Engineer: The target is a DUF6894 family protein from Roseovarius, possibly a single domain of it: MAHFYFDVNDGRKRSVDDYGVTYNIKDEAKQAAMRELSLIIRDDLPDGERANYVVTVRDETSTPIYVVMAAVMGESLLEYT

The starting nanobody, numbered sequentially along its chain, is: QVQLVESGGGPVEAGGSLRLSCAASGRDVSSVNIAWFRQAPGKEREFLSVLYGDGDAISIADSVKGRFTMSRDPAKITVYLQMNGLKPEDTAVYYCAASQRLLFFLRDRYEEYYDWGQGTQVTVSS

Here is the predicted structure of the unmutated complex.
Amino acid sequence: MAHFYFDVNDGRKRSVDDYGVTYNIKDEAKQAAMRELSLIIRDDLPDGERANYVVTVRDETSTPIYVVMAAVMGESLLEYT
Amino acid sequence: QVQLVESGGGPVEAGGSLRLSCAASGRDVSSVNIAWFRQAPGKEREFLSVLYGDGDAISIADSVKGRFTMSRDPAKITVYLQMNGLKPEDTAVYYCAASQRLLFFLRDRYEEYYDWGQGTQVTVSS
Repeated sequence: MAHFYFDVNDGRKRSVDDYGVTYNIKDEAKQAAMRELSLIIRDDLPDGERANYVVTVRDETSTPIYVVMAAVMGESLLEYT
Repeated sequence: QVQLVESGGGPVEAGGSLRLSCAASGRDVSSVNIAWFRQAPGKEREFLSVLYGDGDAISIADSVKGRFTMSRDPAKITVYLQMNGLKPEDTAVYYCAASQRLLFFLRDRYEEYYDWGQGTQVTVSS
């Protein structure tokens, strides 16, 4: 079993994970970070603004070991009359 | 929609143990996230633990870490909270709650859980 912490920065607020998540195998933490990022984007759906999201994985000693980032930007390609 | 029924509460001596059960039924019950909260008299609901539905990963609050453990039966329809080393301050109504989609950084917020059981009383005497 392995224990990891998932910190989030969504460009407006930084959330430090004080609970962590316990997994049966170590490699699940990277996929979990990617999934957390996708859910944040899904729930935060951009309003035509640029948004930057960062999920940082820390191990049991609070050492950062993995980071996943995303930028979401929308731009109109057509003019409407 | 998930229906939840807690059981296993009751009086117990300090230092004792109890195992609470949360029987879940409804649509998509095997993939839902199930958490335990408790509410002591005059206090707000306190997050204890959550079992995530998509891989049986667990988060547990520091206040009960090492004393409380969470598990699920192989059929994934009953979730347990094993409580050891009980103290009088553990006296509360214990609730299980469910959420379909749960962000890690929101796991301790009761507003993120939409299906709740009625609760089971745990009373720890000295």

Analyst: Every structure and binding effect discussed here is computed rather than measured.

Engineer: The first trial changes the binder's leucine 103 to arginine and phenylalanine 104 to leucine, both in CDR3. What happens?

Analyst: Predicted binding is far weaker, with no reliable pose. In the starting design, our baseline, Leu103 rests against the target's helix at Glu36, Leu39 and Ile40, while Phe104 reaches Phe6, Val21, Ala32 and Glu36. Adding charge and shrinking a side chain may both disturb this largely hydrophobic fit.

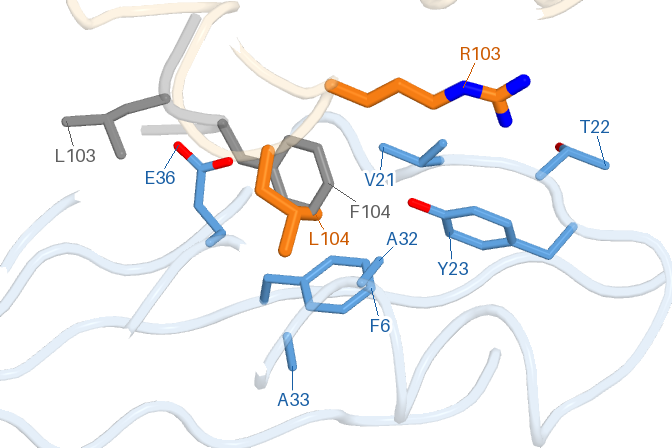
Leucine 103 to arginine and phenylalanine 104 to leucine near target Phe6, Val21 and Glu36, with old side chains gray, new ones orange and target residues blue. These views use one predicted model apiece and draw its polar contacts as dashes; the description keeps to bonds found in a majority of the models.

Engineer: What about phenylalanine 105 to leucine with arginine 107 to glutamate?

Analyst: The pair is expected to hurt badly, and the pose becomes uncertain. Phe105 lies against the target's Ser15 and Ile40. Arg107 forms a salt bridge with target Asp17, leans on Tyr19 and hydrogen-bonds to the Gly20 backbone. Glutamate would plausibly repel that acidic loop.

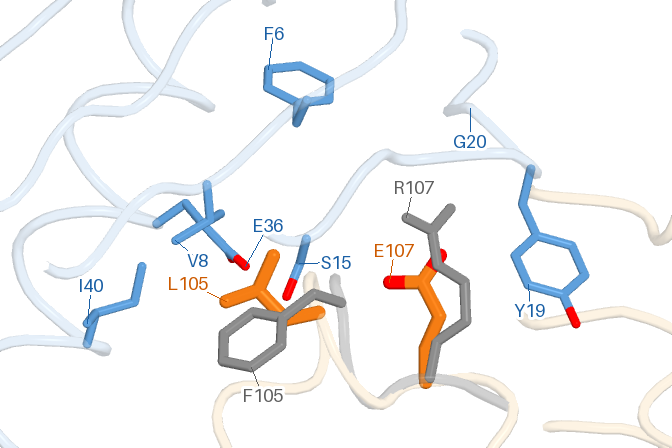
Phenylalanine 105 to leucine and arginine 107 to glutamate, overlaid on the baseline pose near target Ser15, Tyr19 and Ile40.

Engineer: Suppose we combine serine 31 to lysine, leucine 103 to aspartate, phenylalanine 104 to leucine and glutamate 111 to aspartate.

Analyst: That is a large predicted loss, again without a dependable pose. Binder positions 31 and 111 have no stable target contacts, so suspicion falls on the other two. Aspartate would bring negative charge beside the target's Glu36 and hydrophobic Leu39.

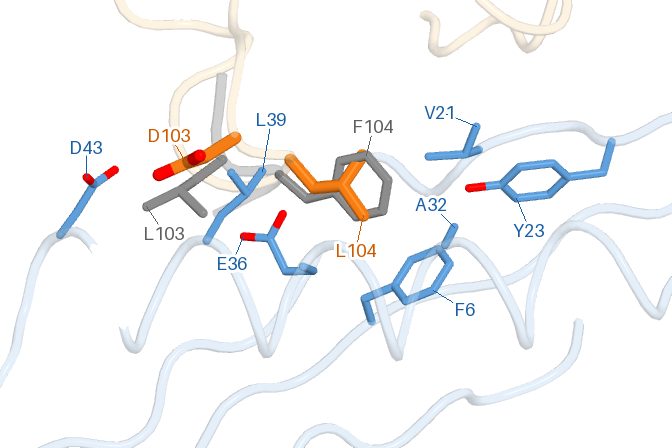
Leucine 103 to aspartate and phenylalanine 104 to leucine near target Phe6, Glu36 and Leu39.

Engineer: How do aspartate 54 to glutamate, in CDR2, and arginine 101 to glutamate, in CDR3, fare?

Analyst: They are predicted to strengthen binding and become part of the baseline. Arg101 sits near the target's Arg42, positive against positive, whereas Glu101 forms a salt bridge with it and touches Leu39. Position 54 loses its salt bridge to target Arg35, so the charge reversal is the likelier source of the gain.

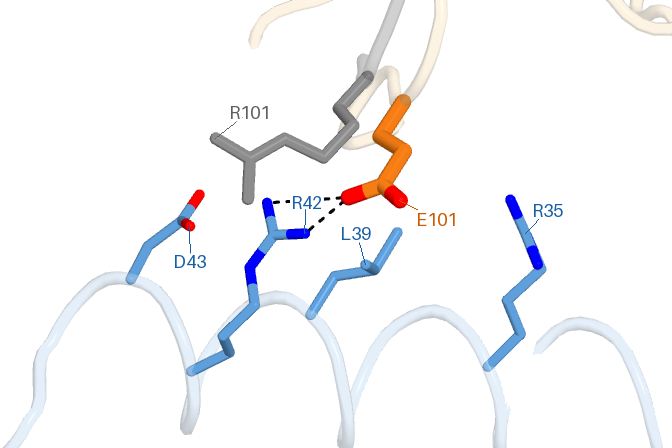
Arginine 101 to glutamate beside target Leu39 and Arg42.

Engineer: And leucine 103 to proline with glutamate 112 to arginine?

Analyst: Predicted binding is about unchanged, so neither is kept. Proline retains contact with the target's Leu39 but gives up Glu36 and Ile40. Arg112, at a position previously without steady contact, pairs with target Asp43 but also approaches Arg42. Attraction and repulsion may cancel.

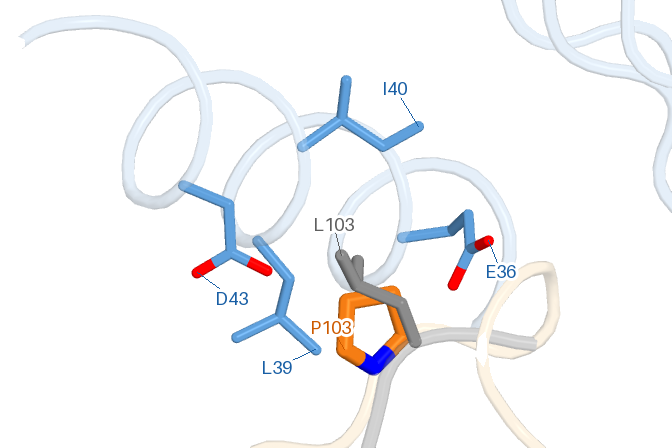
Leucine 103 to proline against target Glu36, Leu39 and Ile40.

Engineer: Take glycine 55 to aspartate, isoleucine 58 to alanine, arginine 107 to lysine and aspartate 108 to serine.

Analyst: This comes out behind in the prediction. Asp55 gains bonds to the target's Tyr23 and Arg35, Ala58 keeps the backbone hydrogen bond to Thr22, and Lys107 preserves arginine's contacts. However, Ser108 lacks aspartate's hydrogen bond to target Tyr19, Phe105 shifts from Ile40 toward Asp17, and Glu101 nears the like-charged Asp43. Those costs may outweigh the additions.

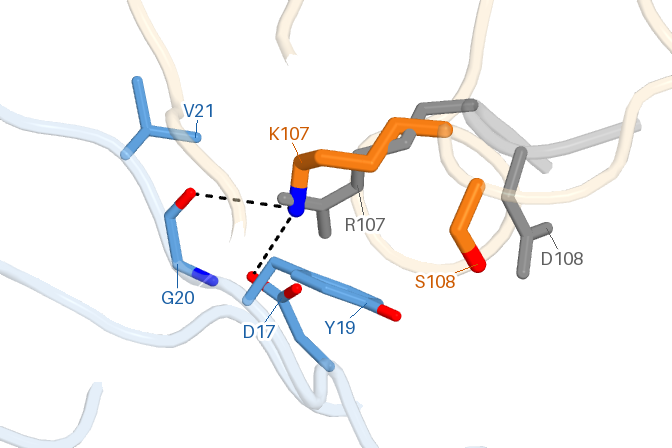
Arginine 107 to lysine and aspartate 108 to serine beside target Asp17, Tyr19 and Gly20.

Engineer: What follows from serine 59 to glutamine and phenylalanine 104 to lysine?

Analyst: Predicted binding drops sharply, and no pose is trustworthy. Ser59, in CDR2, hydrogen-bonds to the target's Gly20 backbone, where glutamine may be too long. Lysine would place a charge among target Phe6, Val21 and Ala32, which is probably costly.

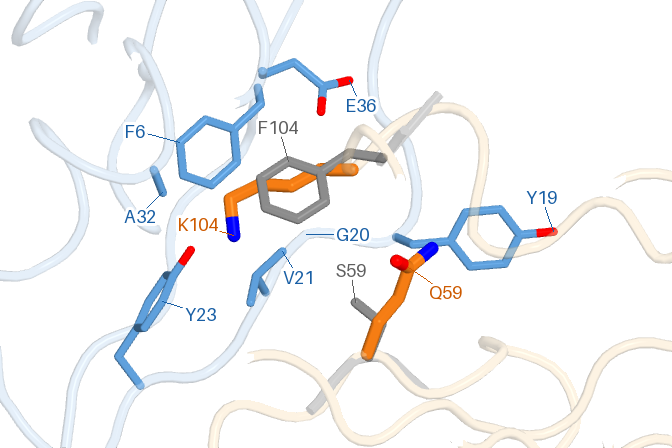
Serine 59 to glutamine and phenylalanine 104 to lysine, overlaid on the baseline pose near target Phe6, Gly20 and Val21.

Engineer: Now valine 32 to tyrosine, in CDR1, and alanine 57 to glycine, in CDR2?

Analyst: These are expected to help, and both join the baseline. Binder position 32 has no lasting target contact either way. Ala57 rests on the target's Tyr23, while glycine only grazes that strand, and the binder's Glu54 gains a hydrogen bond to Arg35 involving the backbone. Glycine may let CDR2 settle differently, but the contacts leave the gain largely unexplained.

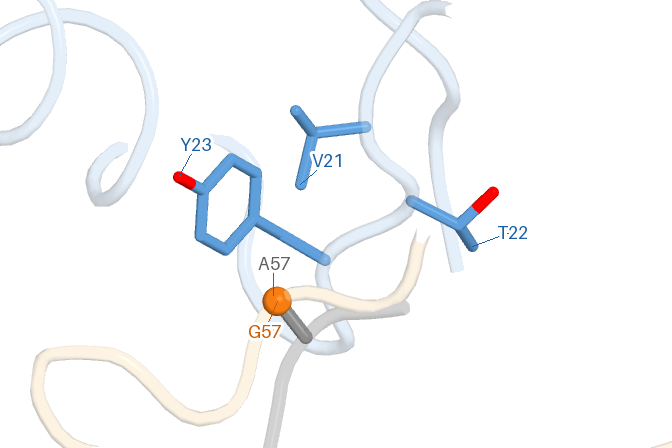
Alanine 57 to glycine beside target Val21, Thr22 and Tyr23.

Engineer: Consider tyrosine 52 to phenylalanine, leucine 103 to proline, phenylalanine 104 to isoleucine and phenylalanine 105 to serine.

Analyst: The set comes out ahead in the prediction, so all four are carried forward. Phe52 still touches the target's Val21, and Pro103 keeps only Leu39. Ile104 lets go of Ala32 but retains Phe6, Val21 and Glu36, including its backbone hydrogen bond. Ser105 trades packing on target Val8, Ser15 and Ile40 for side-chain and backbone hydrogen bonds to Glu36. Glu101 leaves Leu39 and adds a backbone bond with Arg42. Better polar pairing may compensate for the lost bulk, though no edit can be credited alone.

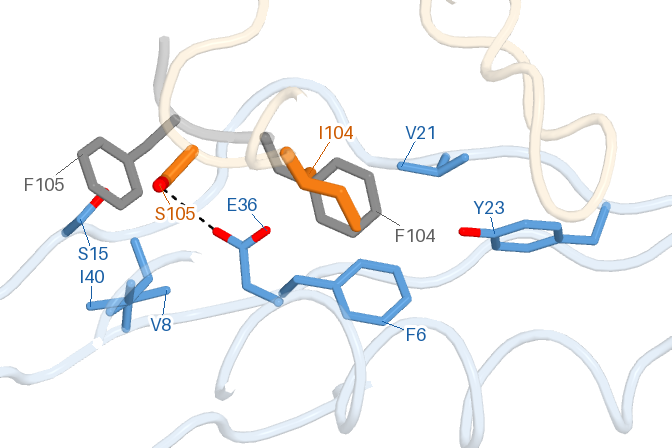
Phenylalanine 104 to isoleucine and phenylalanine 105 to serine near target Phe6, Val21 and Glu36.

Engineer: What of phenylalanine 52 to glutamate, isoleucine 58 to leucine, glutamate 101 to threonine and leucine 106 to phenylalanine?

Analyst: Together they are predicted to weaken binding. Glu52 exchanges hydrophobic contact with the target's Val21 for bonds to Tyr23 and Arg35, and Thr101 reduces the Arg42 salt bridge to a hydrogen bond. Leu58 keeps the backbone link to target Thr22, and Phe106 gains Ile40. The new contacts apparently fail to repay what is surrendered.

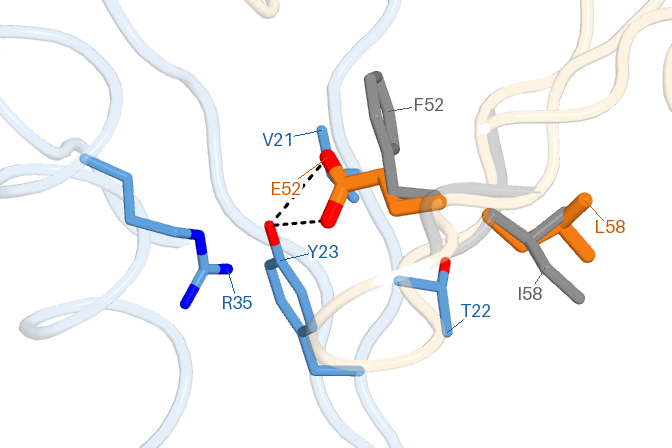
Phenylalanine 52 to glutamate and isoleucine 58 to leucine near target Val21, Thr22, Tyr23 and Arg35.

Engineer: How about arginine 107 to proline with aspartate 108 to glycine?

Analyst: The predicted loss is large. Proline still touches the target's Tyr19 but cannot make arginine's bonds to Asp17 and Gly20, and glycine forfeits the hydrogen bond and most contact with Tyr19. Ser105 also loses both bonds to target Glu36, suggesting that the disturbance spreads along CDR3.

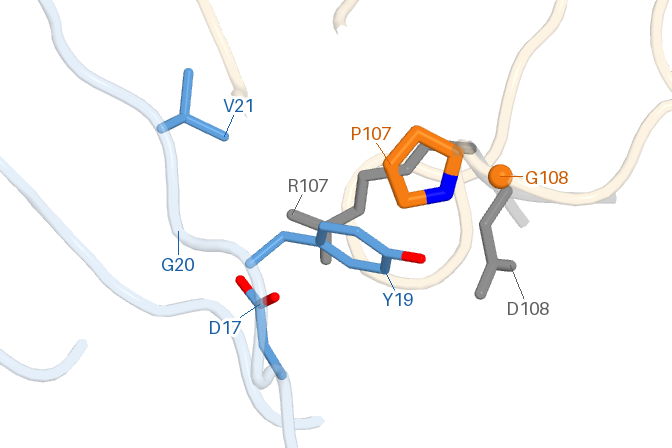
Arginine 107 to proline and aspartate 108 to glycine beside target Asp17, Tyr19 and Gly20.

Engineer: And glycine 55 to tyrosine with serine 105 to leucine?

Analyst: The prediction is essentially level, and the baseline stays. Tyr55 lies against the target's Tyr23, Glu28 and Gln31, where glycine makes little contact. Leu105 keeps the backbone bond to target Glu36 but has no hydroxyl for the second. The effects may offset each other, or both may be minor.

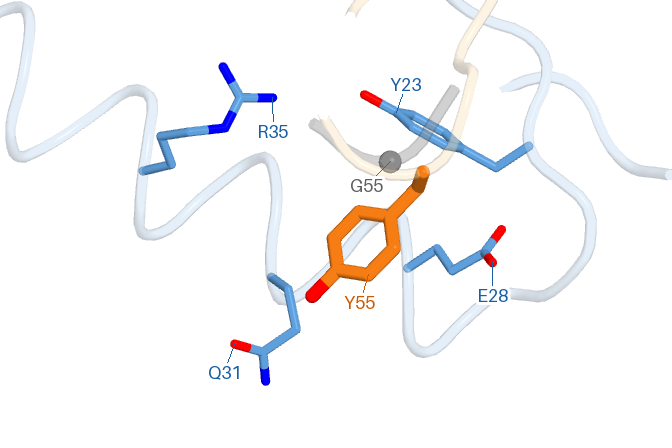
Glycine 55 to tyrosine near target Tyr23, Glu28 and Gln31.

Engineer: What do aspartate 56 to glutamate and serine 59 to glycine do?

Analyst: They are expected to hurt. Position 56 only brushes the target either way, but Gly59 loses the hydrogen bond to target Gly20. The binder's Ile104 also slips off Val21, while Ala61 picks up Tyr19. Serine's hydroxyl may help hold the interface in register.

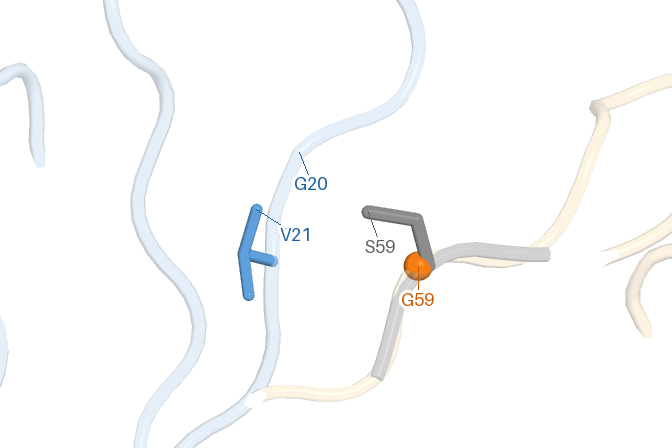
Serine 59 to glycine beside target Gly20 and Val21.

Engineer: Then aspartate 56 to leucine with serine 105 to aspartate?

Analyst: Predicted binding is much weaker, with no convincing pose. Asp56 contributes little direct contact, whereas Ser105 bonds to the target's Glu36. Aspartate would put one carboxylate beside another, so repulsion is a reasonable guess.

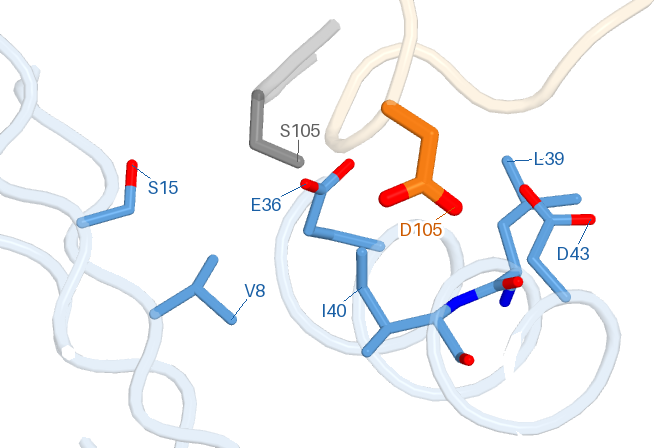
Serine 105 to aspartate, overlaid on the baseline pose near target Glu36 and Ile40.

Engineer: Where do glutamate 101 to glutamine and proline 103 to asparagine leave us?

Analyst: Behind the baseline in the prediction. Gln101 touches the target's Leu39 and hydrogen-bonds to Arg42 but, like threonine, cannot form the salt bridge. Asn103 swaps Leu39 for a hydrogen bond to target Asp43, and Ile104 loses Val21. Neutral hydrogen bonds seem a poor replacement for the charge pair and hydrophobic contacts.

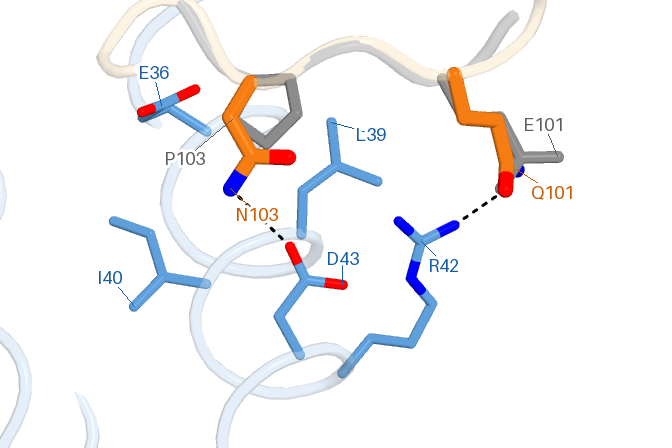
Glutamate 101 to glutamine and proline 103 to asparagine near target Leu39, Arg42 and Asp43.

Engineer: Take aspartate 56 to serine, glycine 57 to isoleucine, serine 59 to leucine and arginine 107 to proline.

Analyst: These are predicted to weaken binding greatly, leaving the pose unresolved. Neither Leu59 nor Pro107 has a side chain that can bond to the target's Gly20, and proline cannot pair with Asp17. Ile57 may also crowd the target strand that glycine skims.

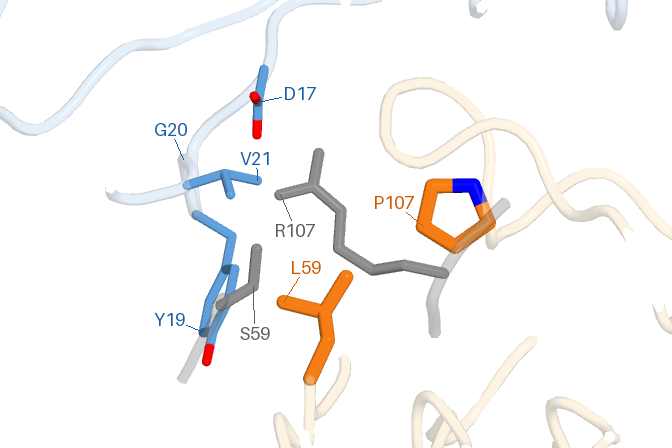
Serine 59 to leucine and arginine 107 to proline near target Asp17, Tyr19 and Gly20.

Engineer: What about serine 59 to asparagine and serine 105 to histidine?

Analyst: They fall far behind in the prediction. Both preserve their hydrogen bonds and add packing, Asn59 on the target's Gly20 and Val21, His105 on Val8. Yet Ile104 shifts from target Val21 to Ala32, and Glu101 touches Leu39 but loses its backbone bond with Arg42. The extra bulk may displace CDR3, although these contacts hardly explain so large a loss.

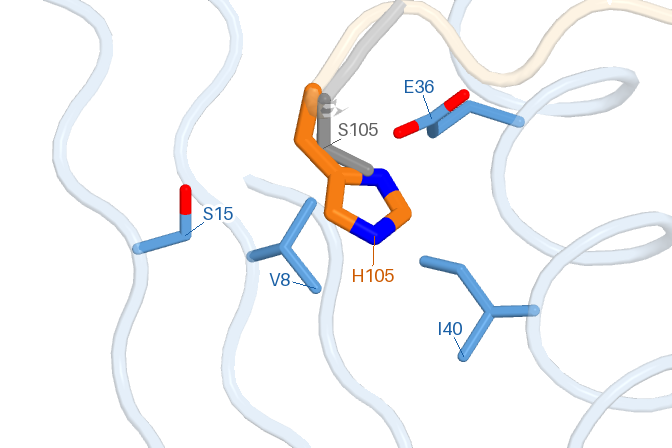
Serine 105 to histidine near target Val8, Ser15 and Glu36.

Engineer: And serine 59 to arginine with serine 105 to lysine?

Analyst: Expect a large predicted loss. Arg59 keeps the bond to the target's Gly20 and takes over Asp17 and Tyr19, which Arg107 loses, so the two arginines appear to compete. Lys105 touches target Ile40 but retains only the backbone bond to Glu36, forming no salt bridge. Ile104 again leaves Val21.

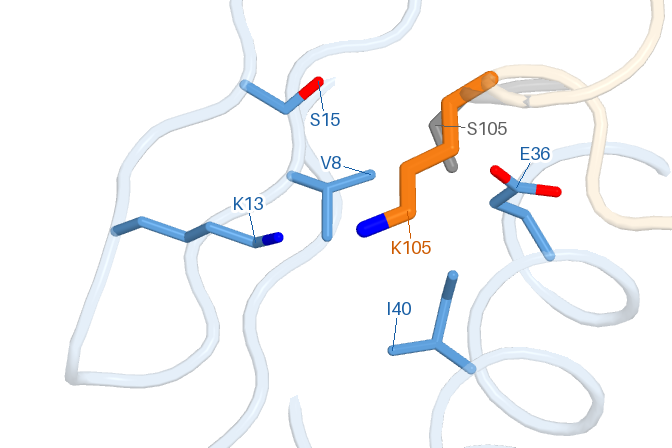
Serine 105 to lysine near target Glu36 and Ile40.

Engineer: How do isoleucine 104 to proline and serine 105 to glycine fare?

Analyst: They are expected to hurt severely. Pro104 still touches the target's Glu36 but loses Phe6, Val21 and the backbone hydrogen bond, consistent with proline's lack of an amide hydrogen. Gly105 keeps only its backbone bond to Glu36. Both hydrophobic and polar anchoring are thus reduced.

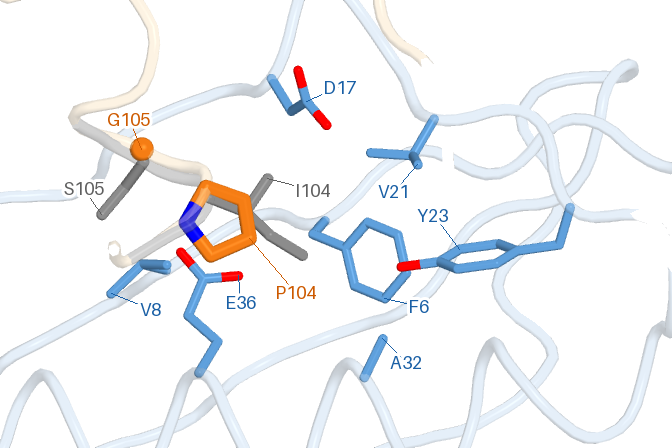
Isoleucine 104 to proline and serine 105 to glycine near target Phe6, Val21 and Glu36.

Engineer: Which design is best overall?

Analyst: The baseline from the ninth trial, carrying Tyr32, Phe52, Glu54, Gly57, Glu101, Pro103, Ile104 and Ser105. Its modelled interface is confident, and its predicted binding is far stronger than the start's.

Its sequence is: QVQLVESGGGPVEAGGSLRLSCAASGRDVSSYNIAWFRQAPGKEREFLSVLFGEGDGISIADSVKGRFTMSRDPAKITVYLQMNGLKPEDTAVYYCAASQELPISLRDRYEEYYDWGQGTQVTVSS

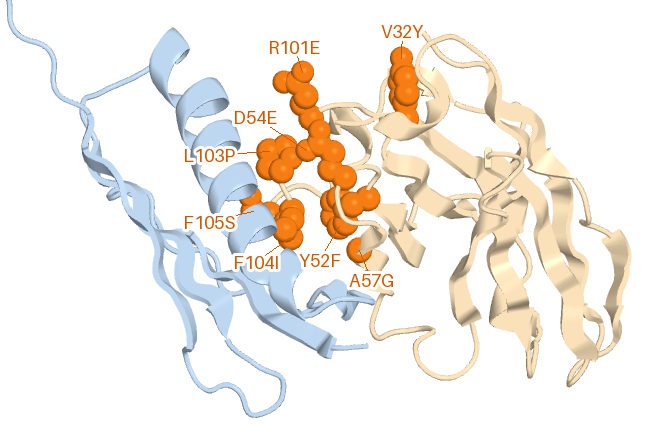
The final complex, with the target pale blue, the binder pale orange and side chains that differ from the start as orange spheres.

Engineer: So what does this target want from a binder?

Analyst: Along the target's helix, the predictions favor glutamate at binder position 101 facing Arg42, proline or leucine at 103 against Leu39, and serine at 105 bonding to Glu36, though leucine there can be tolerated. At 104 they favor isoleucine or phenylalanine reaching Phe6 and Val21. Hydrophobicity alone may not suffice, since leucine there appears only in losing combinations.

Along the target's loop and strand, they favor the binder's Arg107 pairing with Asp17, Asp108 and framework Phe47 against Tyr19, and Ser59 bonding to Gly20. They also favor an aromatic ring at 52 on Val21, a small residue at 57, and the backbone link from 58 to Thr22.

They disfavor replacing Ser59, removing the charge at 101 or 107, and putting a charged residue at 103, 104 or 105, proline at 104, or histidine or glycine at 105. These preferences are inferred from combined edits, and added contacts often bring no predicted gain when existing ones are disturbed.